# Mutating a nanobody against UPF0235 protein E3J72_14100

The target was UPF0235 protein E3J72_14100 from a Planctomycetota bacterium.

Target sequence: MLEIRDSGRGIIIPVRATPGARRNAVLGLHGGRLKISVCAAPEGGKANKAVAGVLAKALRVRRSQVKLVTGETNRNKTFRVTGLTRDEIEARLNSL

Starting nanobody, numbered sequentially rather than by an antibody scheme: EVQLVESGGGLVQAGGSLRLSCVASGITINIFQNAWYRQPPGNERDWVATINLFGEKYADSVKGRFTVSRDNAKNTLYLQMNSLEPEDTATYYCWDKRRNIWGQGTLVTVSS

The two are predicted to dock like this:
Amino acid sequence: MLEIRDSGRGIIIPVRATPGARRNAVLGLHGGRLKISVCAAPEGGKANKAVAGVLAKALRVRRSQVKLVTGETNRNKTFRVTGLTRDEIEARLNSL
Amino acid sequence: EVQLVESGGGLVQAGGSLRLSCVASGITINIFQNAWYRQPPGNERDWVATINLFGEKYADSVKGRFTVSRDNAKNTLYLQMNSLEPEDTATYYCWDKRRNIWGQGTLVTVSS
């Protein structure tokens, strides 16, 4: 299952990123993480920005509401999402 | 070319068990919102079970007897069916919500 947590400062979403892919998309699950592909290359933080964008679009929130917390240089990343409850995040991700 | 292929159906006596599999093939696809449906002979397709990113849900008629699960690494959805009854006789289909695709079905016949 996707293992999201309430940090008190937002909802933490674990992500498995695949940079250099053929499309930007939410692909499913990988080991309790939301699997996200992006076309962007891994260098210079481009993939991180693209992953945040895919996540924001999937949740229908602004980009400013999605922040990288851990995994700047690791495929296993966490993002904090503000402005939604846990239940709202679950509903929006289940609607994909 | 993207396909869902069910297997594991067959003839079983009442009280018996079967495990159905649904394998996604044709492309690399990660299954994260999926369901099992069944169509009894001469009837409409009925919902059986759903597995999504956060949990599982079951139709009342199968609660406690059926278990849905998945292996994301193998792109495979499972339905473990225990304590089968003749009313469980149906063609069983798996469904991928994201792509709105169905498998071809696997027939389960439960004899009394």
């Amino acid at each position: 299952m996707l293992e999201i947590r309430d940090s008190g400062r937002g909802i933490i979403i674990p992500v498995r990123a695949t940079p250099g892919a053929r499309r930007n998309a939410v692909l499913g699950l990988h080991g309790g993480r939301l699997k996200i592909s992006v076309c962007a290359a891994p260098e210079g933080g481009k993939a991180n920005k693209a992953v945040a964008g895919v996540l924001a679009k999937a949740l229908r929130v602004r980009r400013s509401q999605v922040k990288l917390v851990t995994g700047e240089t690791n495929r296993n990343k966490t993002f904090r999402v503000t402005g939604l409850t846990r239940d709202e995040i679950e509903a929006r991700l289940n609607s994909l | 070319e993207v396909q869902l292929v069910e297997s594991g159906g067959g003839l079983v006596q009442a009280g018996g068990s079967l495990r159905l599999s649904c394998v996604a093939s044709g492309i690399t696809i990660n299954i994260f919102q999926n369901a099992w449906y069944r169509q009894p002979p001469g009837n409409e397709r009925d919902w059986v079970a759903t597995i999504n990113l956060f949990g599982e849900k079951y139709a009342d008629s199968v609660k406690g007897r059926f278990t849905v699960s998945r292996d994301n690494a193998k792109n495979t959805l499972y339905l473990q069916m225990n304590s089968l009854e003749p009313e469980d006789t149906a063609t069983y289909y798996c469904w991928d919500k994201r792509r709105n695709i169905w498998g071809q079905g696997t027939l389960v016949t439960v004899s009394s």

Nothing was measured in the lab: every structure and every call on a mutation's effect came from a prediction model.

## Candidate 1: asparagine 52 to lysine, leucine 53 to isoleucine, lysine 97 to threonine

This candidate was predicted to bind worse than the starting nanobody, the first incumbent. In the incumbent's CDR2, Asn52 lay against target Asn94, while Leu53 packed on target Leu29 and Leu93 and hydrogen-bonded through its backbone to target Leu2 and Asn94. Lys97 in CDR3 only grazed the target. The mutant could not be placed reliably, so its contacts were unknown.

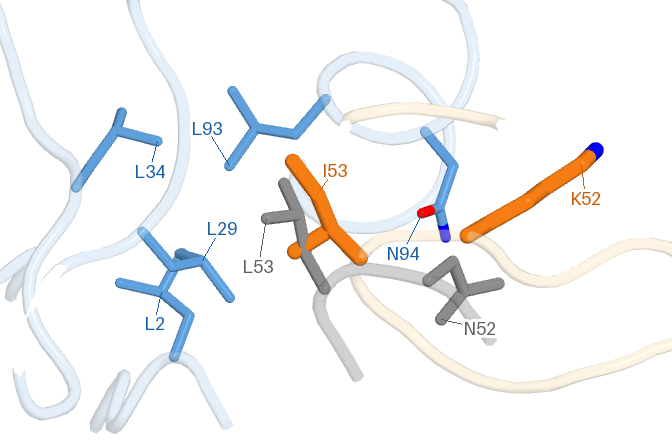
Leucine 53 to isoleucine and asparagine 52 to lysine near target Leu2, Leu29, Leu93 and Asn94, with old side chains gray, new ones orange and target residues blue. The close-ups each come from a single predicted structure, whose polar contacts are dashed; the text counts only contacts that most of the models share.

## Candidate 2: leucine 53 to phenylalanine, phenylalanine 54 to leucine, glycine 55 to alanine

Computed binding fell sharply, and no dependable pose emerged. The incumbent's Phe54 rested on target Leu2, Ile4, Glu90, Leu93 and Asn94, whereas Gly55 merely brushed target Met1. Swapping the two CDR2 hydrophobic residues preserved their overall greasiness, which suggested that shape mattered, although the added alanine could also have contributed.

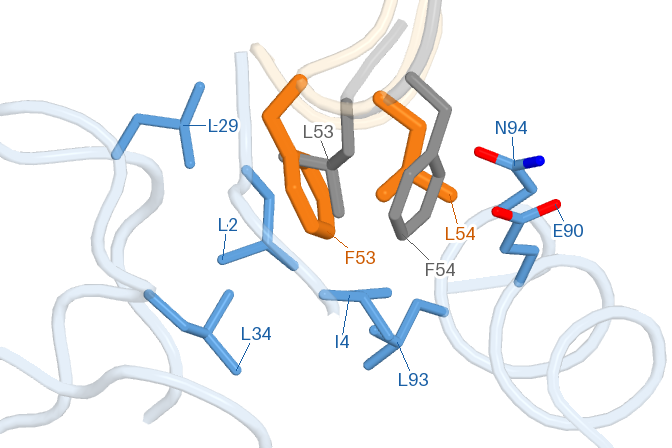
Leucine 53 to phenylalanine and phenylalanine 54 to leucine near target Leu2, Ile4, Leu29 and Leu93.

## Candidate 3: leucine 53 to isoleucine

Alone, this mutation was predicted to be deleterious, and it left the binding mode uncertain. Isoleucine matches leucine in size but branches closer to the backbone, which may have suited the space by target Leu29 and Leu93 less well.

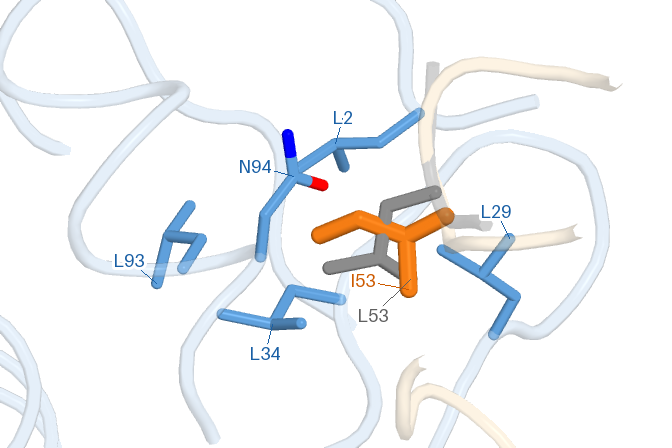
Leucine 53 to isoleucine near target Leu2, Leu29, Leu93 and Asn94.

## Candidate 4: phenylalanine 32 to tyrosine, leucine 53 to proline, arginine 98 to glutamine

The model judged this candidate much less likely to bind and found no convincing placement. In the incumbent, CDR1's Phe32 packed on target Leu27, Gly28 and Leu96, and CDR3's Arg98 touched Leu96 and hydrogen-bonded to the target's Val26 backbone. Proline lacks a backbone NH and could have upset position 53's hydrogen bonding, but any of the mutations might have been costly.

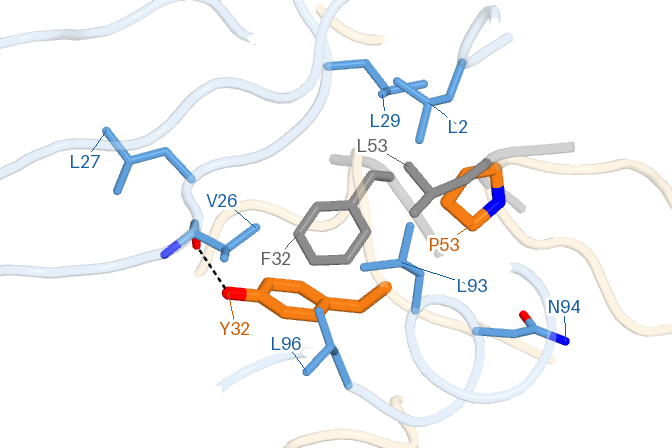
Leucine 53 to proline and phenylalanine 32 to tyrosine near target Leu2, Leu27, Leu29 and Leu96.

## Candidate 5: asparagine 52 to leucine, leucine 53 to tryptophan, phenylalanine 54 to methionine

Computed binding went down, with no trustworthy structure to inspect. The mutations replaced a polar neighbour of target Asn94, added bulk beside target Leu29 and removed the ring on target Leu2 and Ile4. Hydrophobicity alone seemed insufficient for this CDR2 stretch.

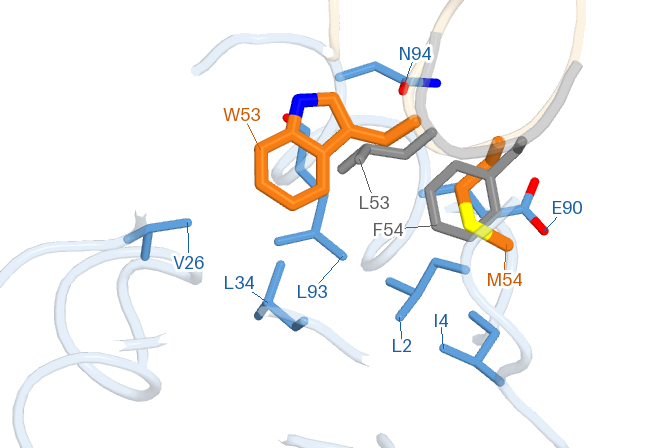
Leucine 53 to tryptophan and phenylalanine 54 to methionine near target Leu2, Ile4, Leu93 and Asn94.

## Candidate 6: leucine 53 to glycine

Glycine was predicted to be strongly deleterious, and the complex was not confidently modelled. Removing the side chain presumably sacrificed packing on target Leu29 and Leu93 and loosened the backbone that bonded to target Leu2.

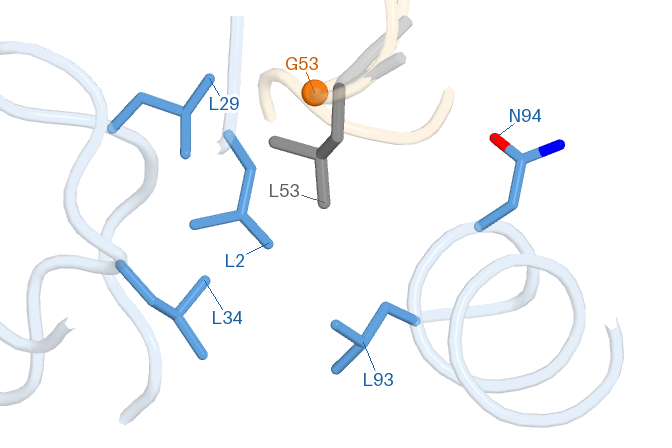
Leucine 53 to glycine near target Leu2, Leu29 and Leu93.

## Candidate 7: lysine 97 to histidine

This mutation was predicted to be neutral, and the incumbent stayed. Lys97 had skimmed target Asn94 and Ser95, whereas histidine settled against Ser95, and binder Ile31 gained contact with target Gly28. Losses may have offset this: binder Phe32 left target Leu27, and binder Gln33 and Arg98 lost hydrogen bonds to the target's Asn94 and Val26 backbones, respectively.

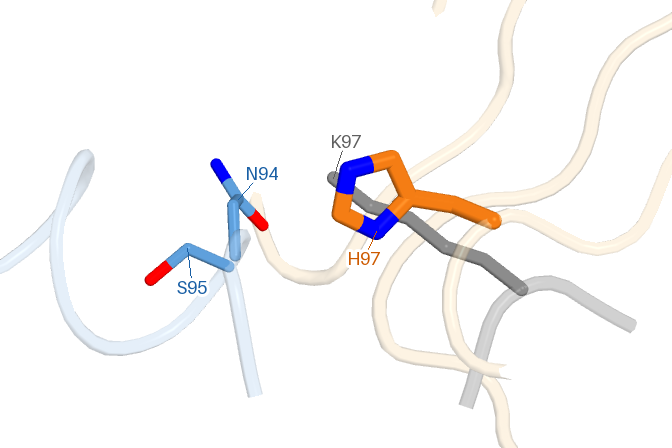
Lysine 97 to histidine near target Asn94 and Ser95.

## Candidate 8: leucine 53 to tyrosine

The nanobody was predicted to bind far worse and had no reliable pose. A rigid ring with a hydroxyl probably fitted poorly where leucine had nestled against target Leu29 and Leu93.

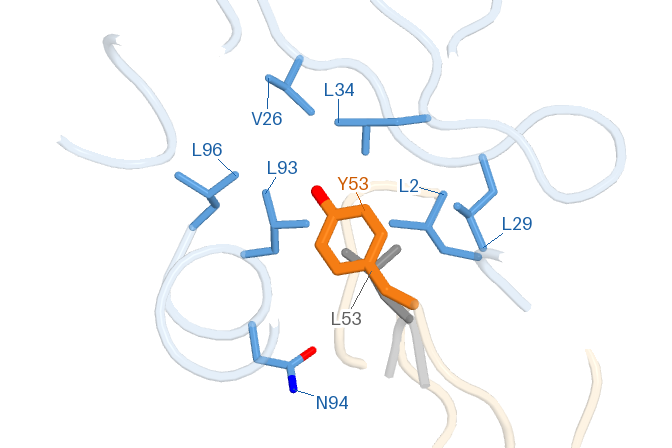
Leucine 53 to tyrosine near target Leu2, Leu29 and Leu93.

## Candidate 9: asparagine 30 to methionine, phenylalanine 54 to alanine, arginine 98 to lysine

Computed binding dropped steeply, and the model could not settle on an arrangement. CDR1's Asn30 had been peripheral, just reaching target Leu27 and Lys35. Losing Phe54's broad packing seemed a likelier cause, though lysine also lacks the guanidinium group with which Arg98 may have bonded to target Val26.

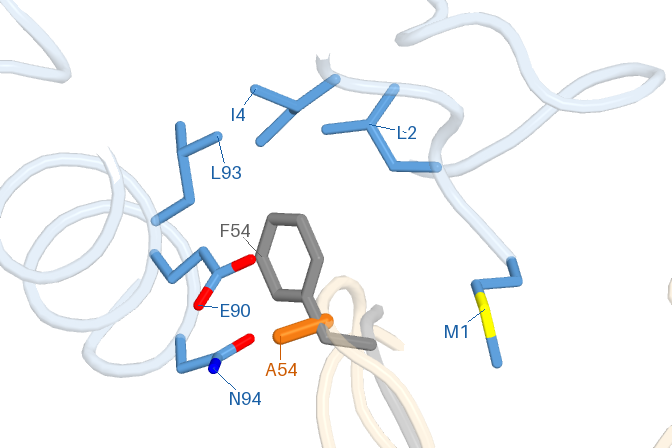
Phenylalanine 54 to alanine near target Leu2, Ile4, Glu90 and Leu93.

## Candidate 10: leucine 53 to glutamate, phenylalanine 54 to methionine, arginine 98 to asparagine

By the model, this candidate was far less likely to bind, and its pose was unresolved. In the incumbent's geometry, glutamate would have put a charge among target leucines, methionine would have removed the aromatic face, and asparagine might have fallen short of target Val26. Their costs could not be separated.

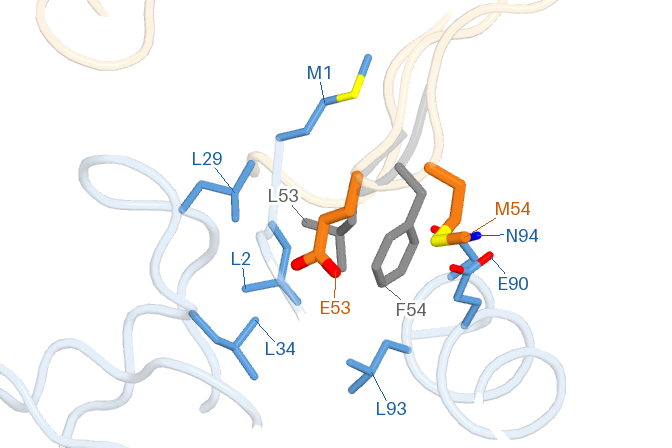
Leucine 53 to glutamate and phenylalanine 54 to methionine, laid onto the incumbent's pose near target Leu2, Leu29, Glu90 and Leu93.

## Candidate 11: isoleucine 31 to glutamine, glutamine 33 to valine, lysine 97 to histidine

This combination was predicted to bind better and became the incumbent. In CDR1, Gln31 packed on target Leu27, where isoleucine had made no lasting contact. Val33 kept the packing on target Asn94 but gave up glutamine's hydrogen bonds to the target backbone at Leu93, Asn94 and Leu96, so those appeared dispensable. His97 again met target Ser95. Since histidine alone had been neutral, the gain probably involved at least one CDR1 mutation.

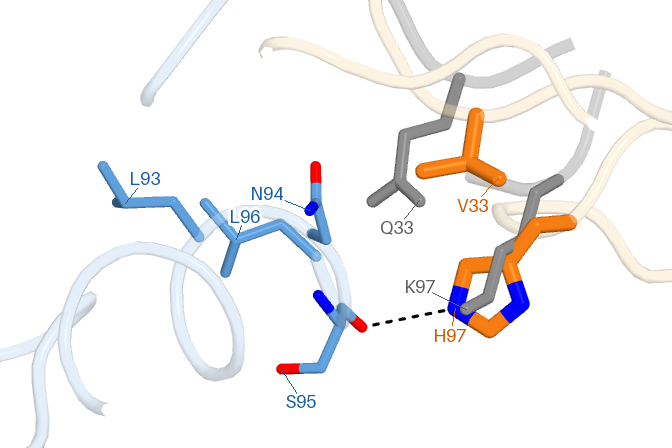
Glutamine 33 to valine and lysine 97 to histidine near target Leu93, Asn94, Ser95 and Leu96.

## Candidate 12: glycine 55 to arginine

Computed binding went up, and the mutation was kept. Glycine had no steady contact, whereas arginine formed a salt bridge with Glu90 on the target's helix. Binder Ile51 also came to rest on target Met1. Pairing opposite charges beside the hydrophobic patch plausibly explained the gain.

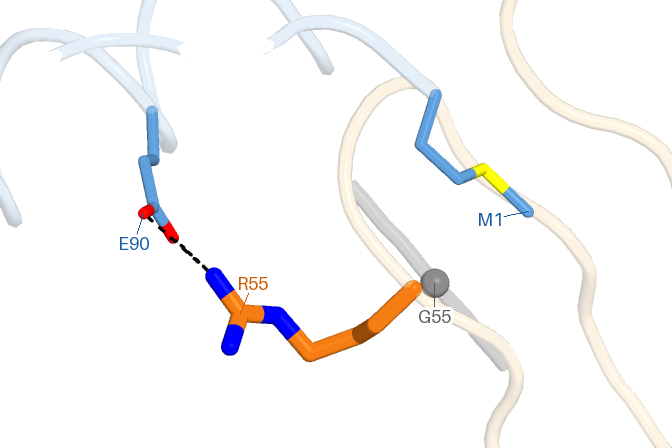
Glycine 55 to arginine near target Met1 and Glu90.

## Candidate 13: asparagine 30 to tyrosine

Tyrosine was predicted to be beneficial and joined the incumbent. Neither residue made a consistent target contact, but neighbouring Gln31 gained a backbone-to-backbone hydrogen bond with target Leu29. The effect may have been indirect, through the conformation of CDR1.

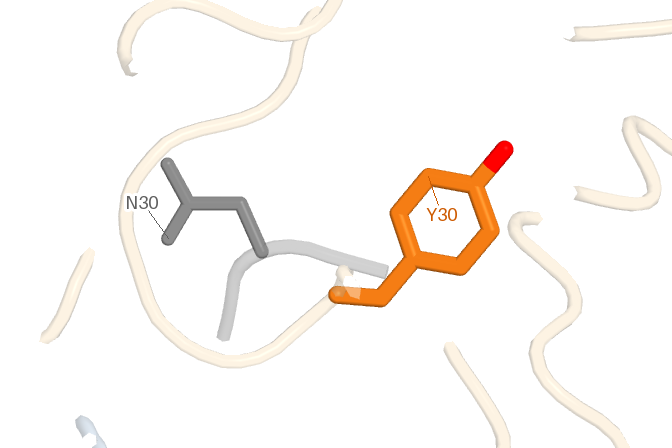
Asparagine 30 to tyrosine, with no target residue close enough to draw.

## Candidate 14: isoleucine 51 to leucine, leucine 53 to isoleucine, glutamate 56 to lysine

The candidate was predicted to bind much worse. Leu51 still touched target Met1, and Lys56 packed where glutamate had only grazed that residue. Ile53 kept both backbone hydrogen bonds and the packing on target Leu29 and Leu93, trading packing on Asn94 for Leu2. Binder Gln31 lost its bond to target Leu29. These modest shifts did not explain so large a drop, though isoleucine 53 had been unfavorable alone.

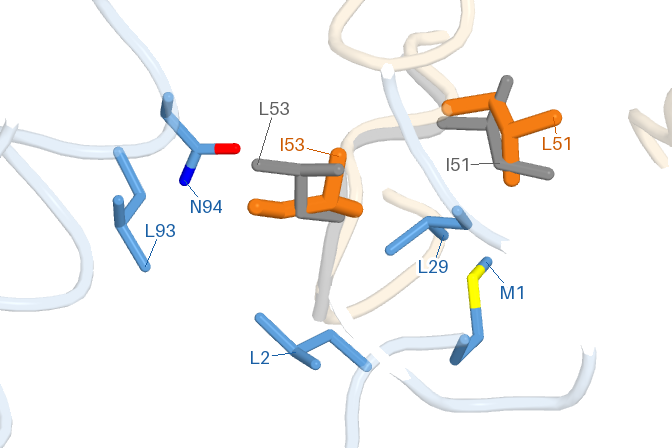
Leucine 53 to isoleucine and isoleucine 51 to leucine near target Met1, Leu2, Leu29 and Leu93.

## Candidate 15: threonine 28 to lysine, glutamine 31 to threonine, glutamate 56 to threonine

The model rated this candidate more likely to bind, making it the incumbent. Thr31 retained glutamine's packing on target Gly28 and backbone bond to Leu29, and added a hydrogen bond to the target's Leu27 backbone. Binder position 28 still lacked steady contact, and position 56 still only brushed target Met1. Threonine's short hydroxyl side chain at 31 was a plausible contributor, but was never tested alone.

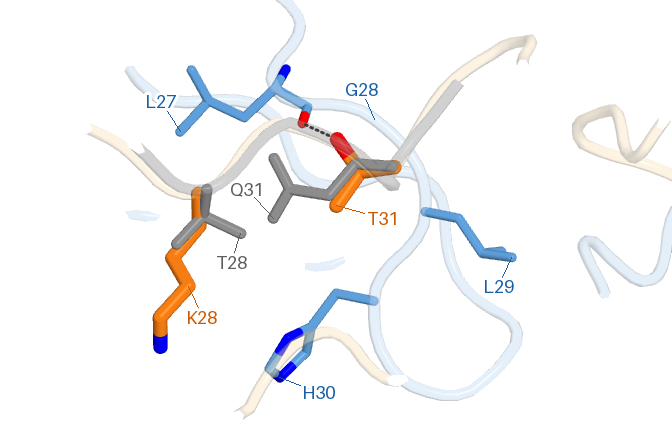
Glutamine 31 to threonine and threonine 28 to lysine near target Leu27, Gly28, Leu29 and His30.

## Candidate 16: phenylalanine 54 to alanine

Predicted binding fell heavily, and no credible pose remained. A methyl group presumably could not replace the ring spanning target Leu2, Ile4, Glu90, Leu93 and Asn94, even with the accumulated gains elsewhere.

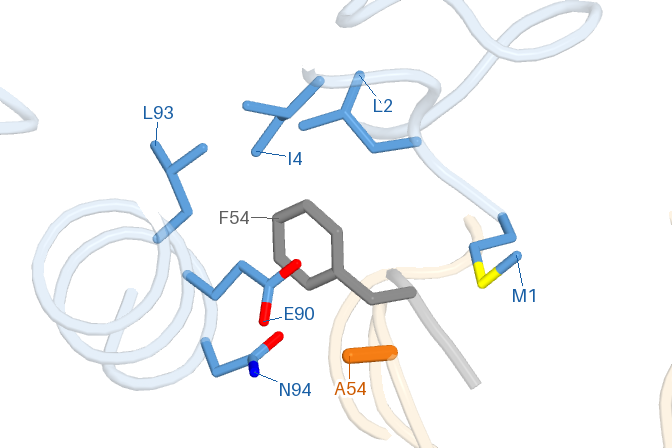
Phenylalanine 54 to alanine near target Leu2, Ile4, Glu90 and Leu93.

## Candidate 17: arginine 98 to methionine

Methionine was predicted to be highly deleterious. The incumbent's Arg98 no longer bonded to target Val26 but still packed on Leu96, which methionine scarcely reached. Arginine's length or charge may have mattered at the target's C-terminal end, though this contact change hardly accounted for the size of the loss.

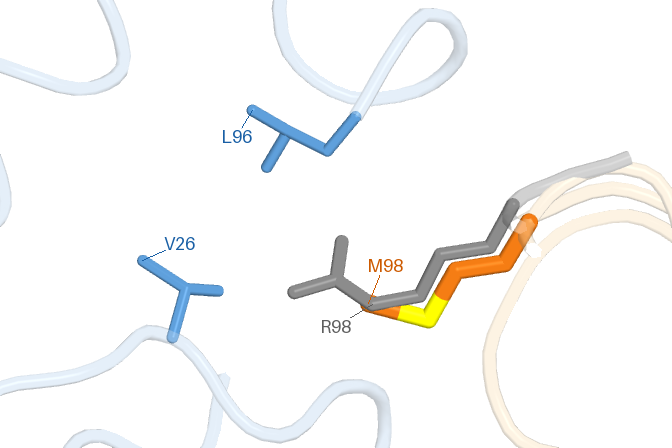
Arginine 98 to methionine near target Val26 and Leu96.

## Candidate 18: asparagine 52 to proline

Computed binding went down markedly, leaving the nanobody's position uncertain. Asn52 had packed on target Asn94. Proline removed its amide and restricted the backbone, possibly misaligning binder Leu53 and Phe54.

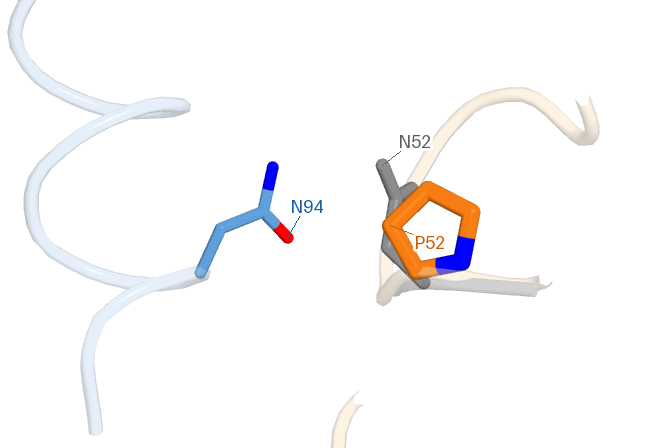
Asparagine 52 to proline near target Asn94.

## The final incumbent

Candidate 15 was the best overall, with a confidently modelled interface and far better predicted binding than the start. It carried the mutations to Lys28, Tyr30, Thr31, Val33, Arg55, Thr56 and His97.

Final sequence: EVQLVESGGGLVQAGGSLRLSCVASGIKIYTFVNAWYRQPPGNERDWVATINLFRTKYADSVKGRFTVSRDNAKNTLYLQMNSLEPEDTATYYCWDHRRNIWGQGTLVTVSS

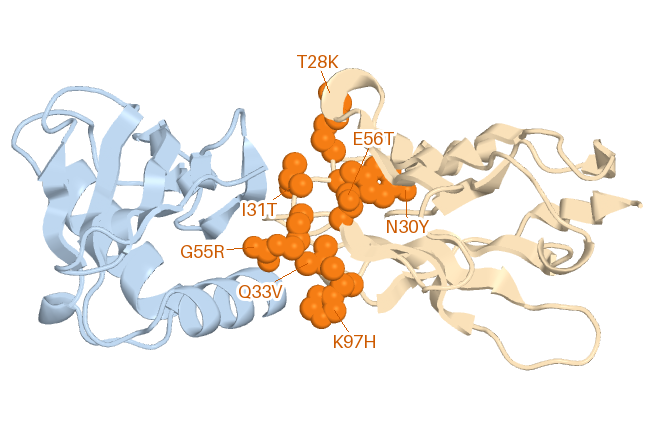
The final complex, with the target pale blue, the binder pale orange and side chains differing from the start as orange spheres.

## What the predictions favored on this target

The predictions favored a CDR2 core of Leu53 and Phe54: a leucine whose backbone bonded to target Leu2 and Asn94, and an aromatic ring covering target Leu2, Ile4, Glu90, Leu93 and Asn94. Beside it, they favored Asn52 against target Asn94 and a long, positive Arg55 paired with target Glu90, despite the like charge of target Arg86 nearby.

In CDR1, the preferred design bonded a small polar Thr31 to the target's Leu27 and Leu29 backbones, laid aromatic Phe32 across target Val26, Leu27, Gly28 and Leu96, and set compact Val33 on target Asn94. Tyr30 appeared to help indirectly. In CDR3, Arg98 on target Leu96 was favored, while position 97 accepted lysine or histidine.

Every candidate that altered binder position 52, 53, 54 or 98 was predicted to bind worse. The model argued against proline at 52, smaller, aromatic or beta-branched residues at 53, stripping the ring from 54, and methionine at 98. Its gains came from reworking the edges around an intact core.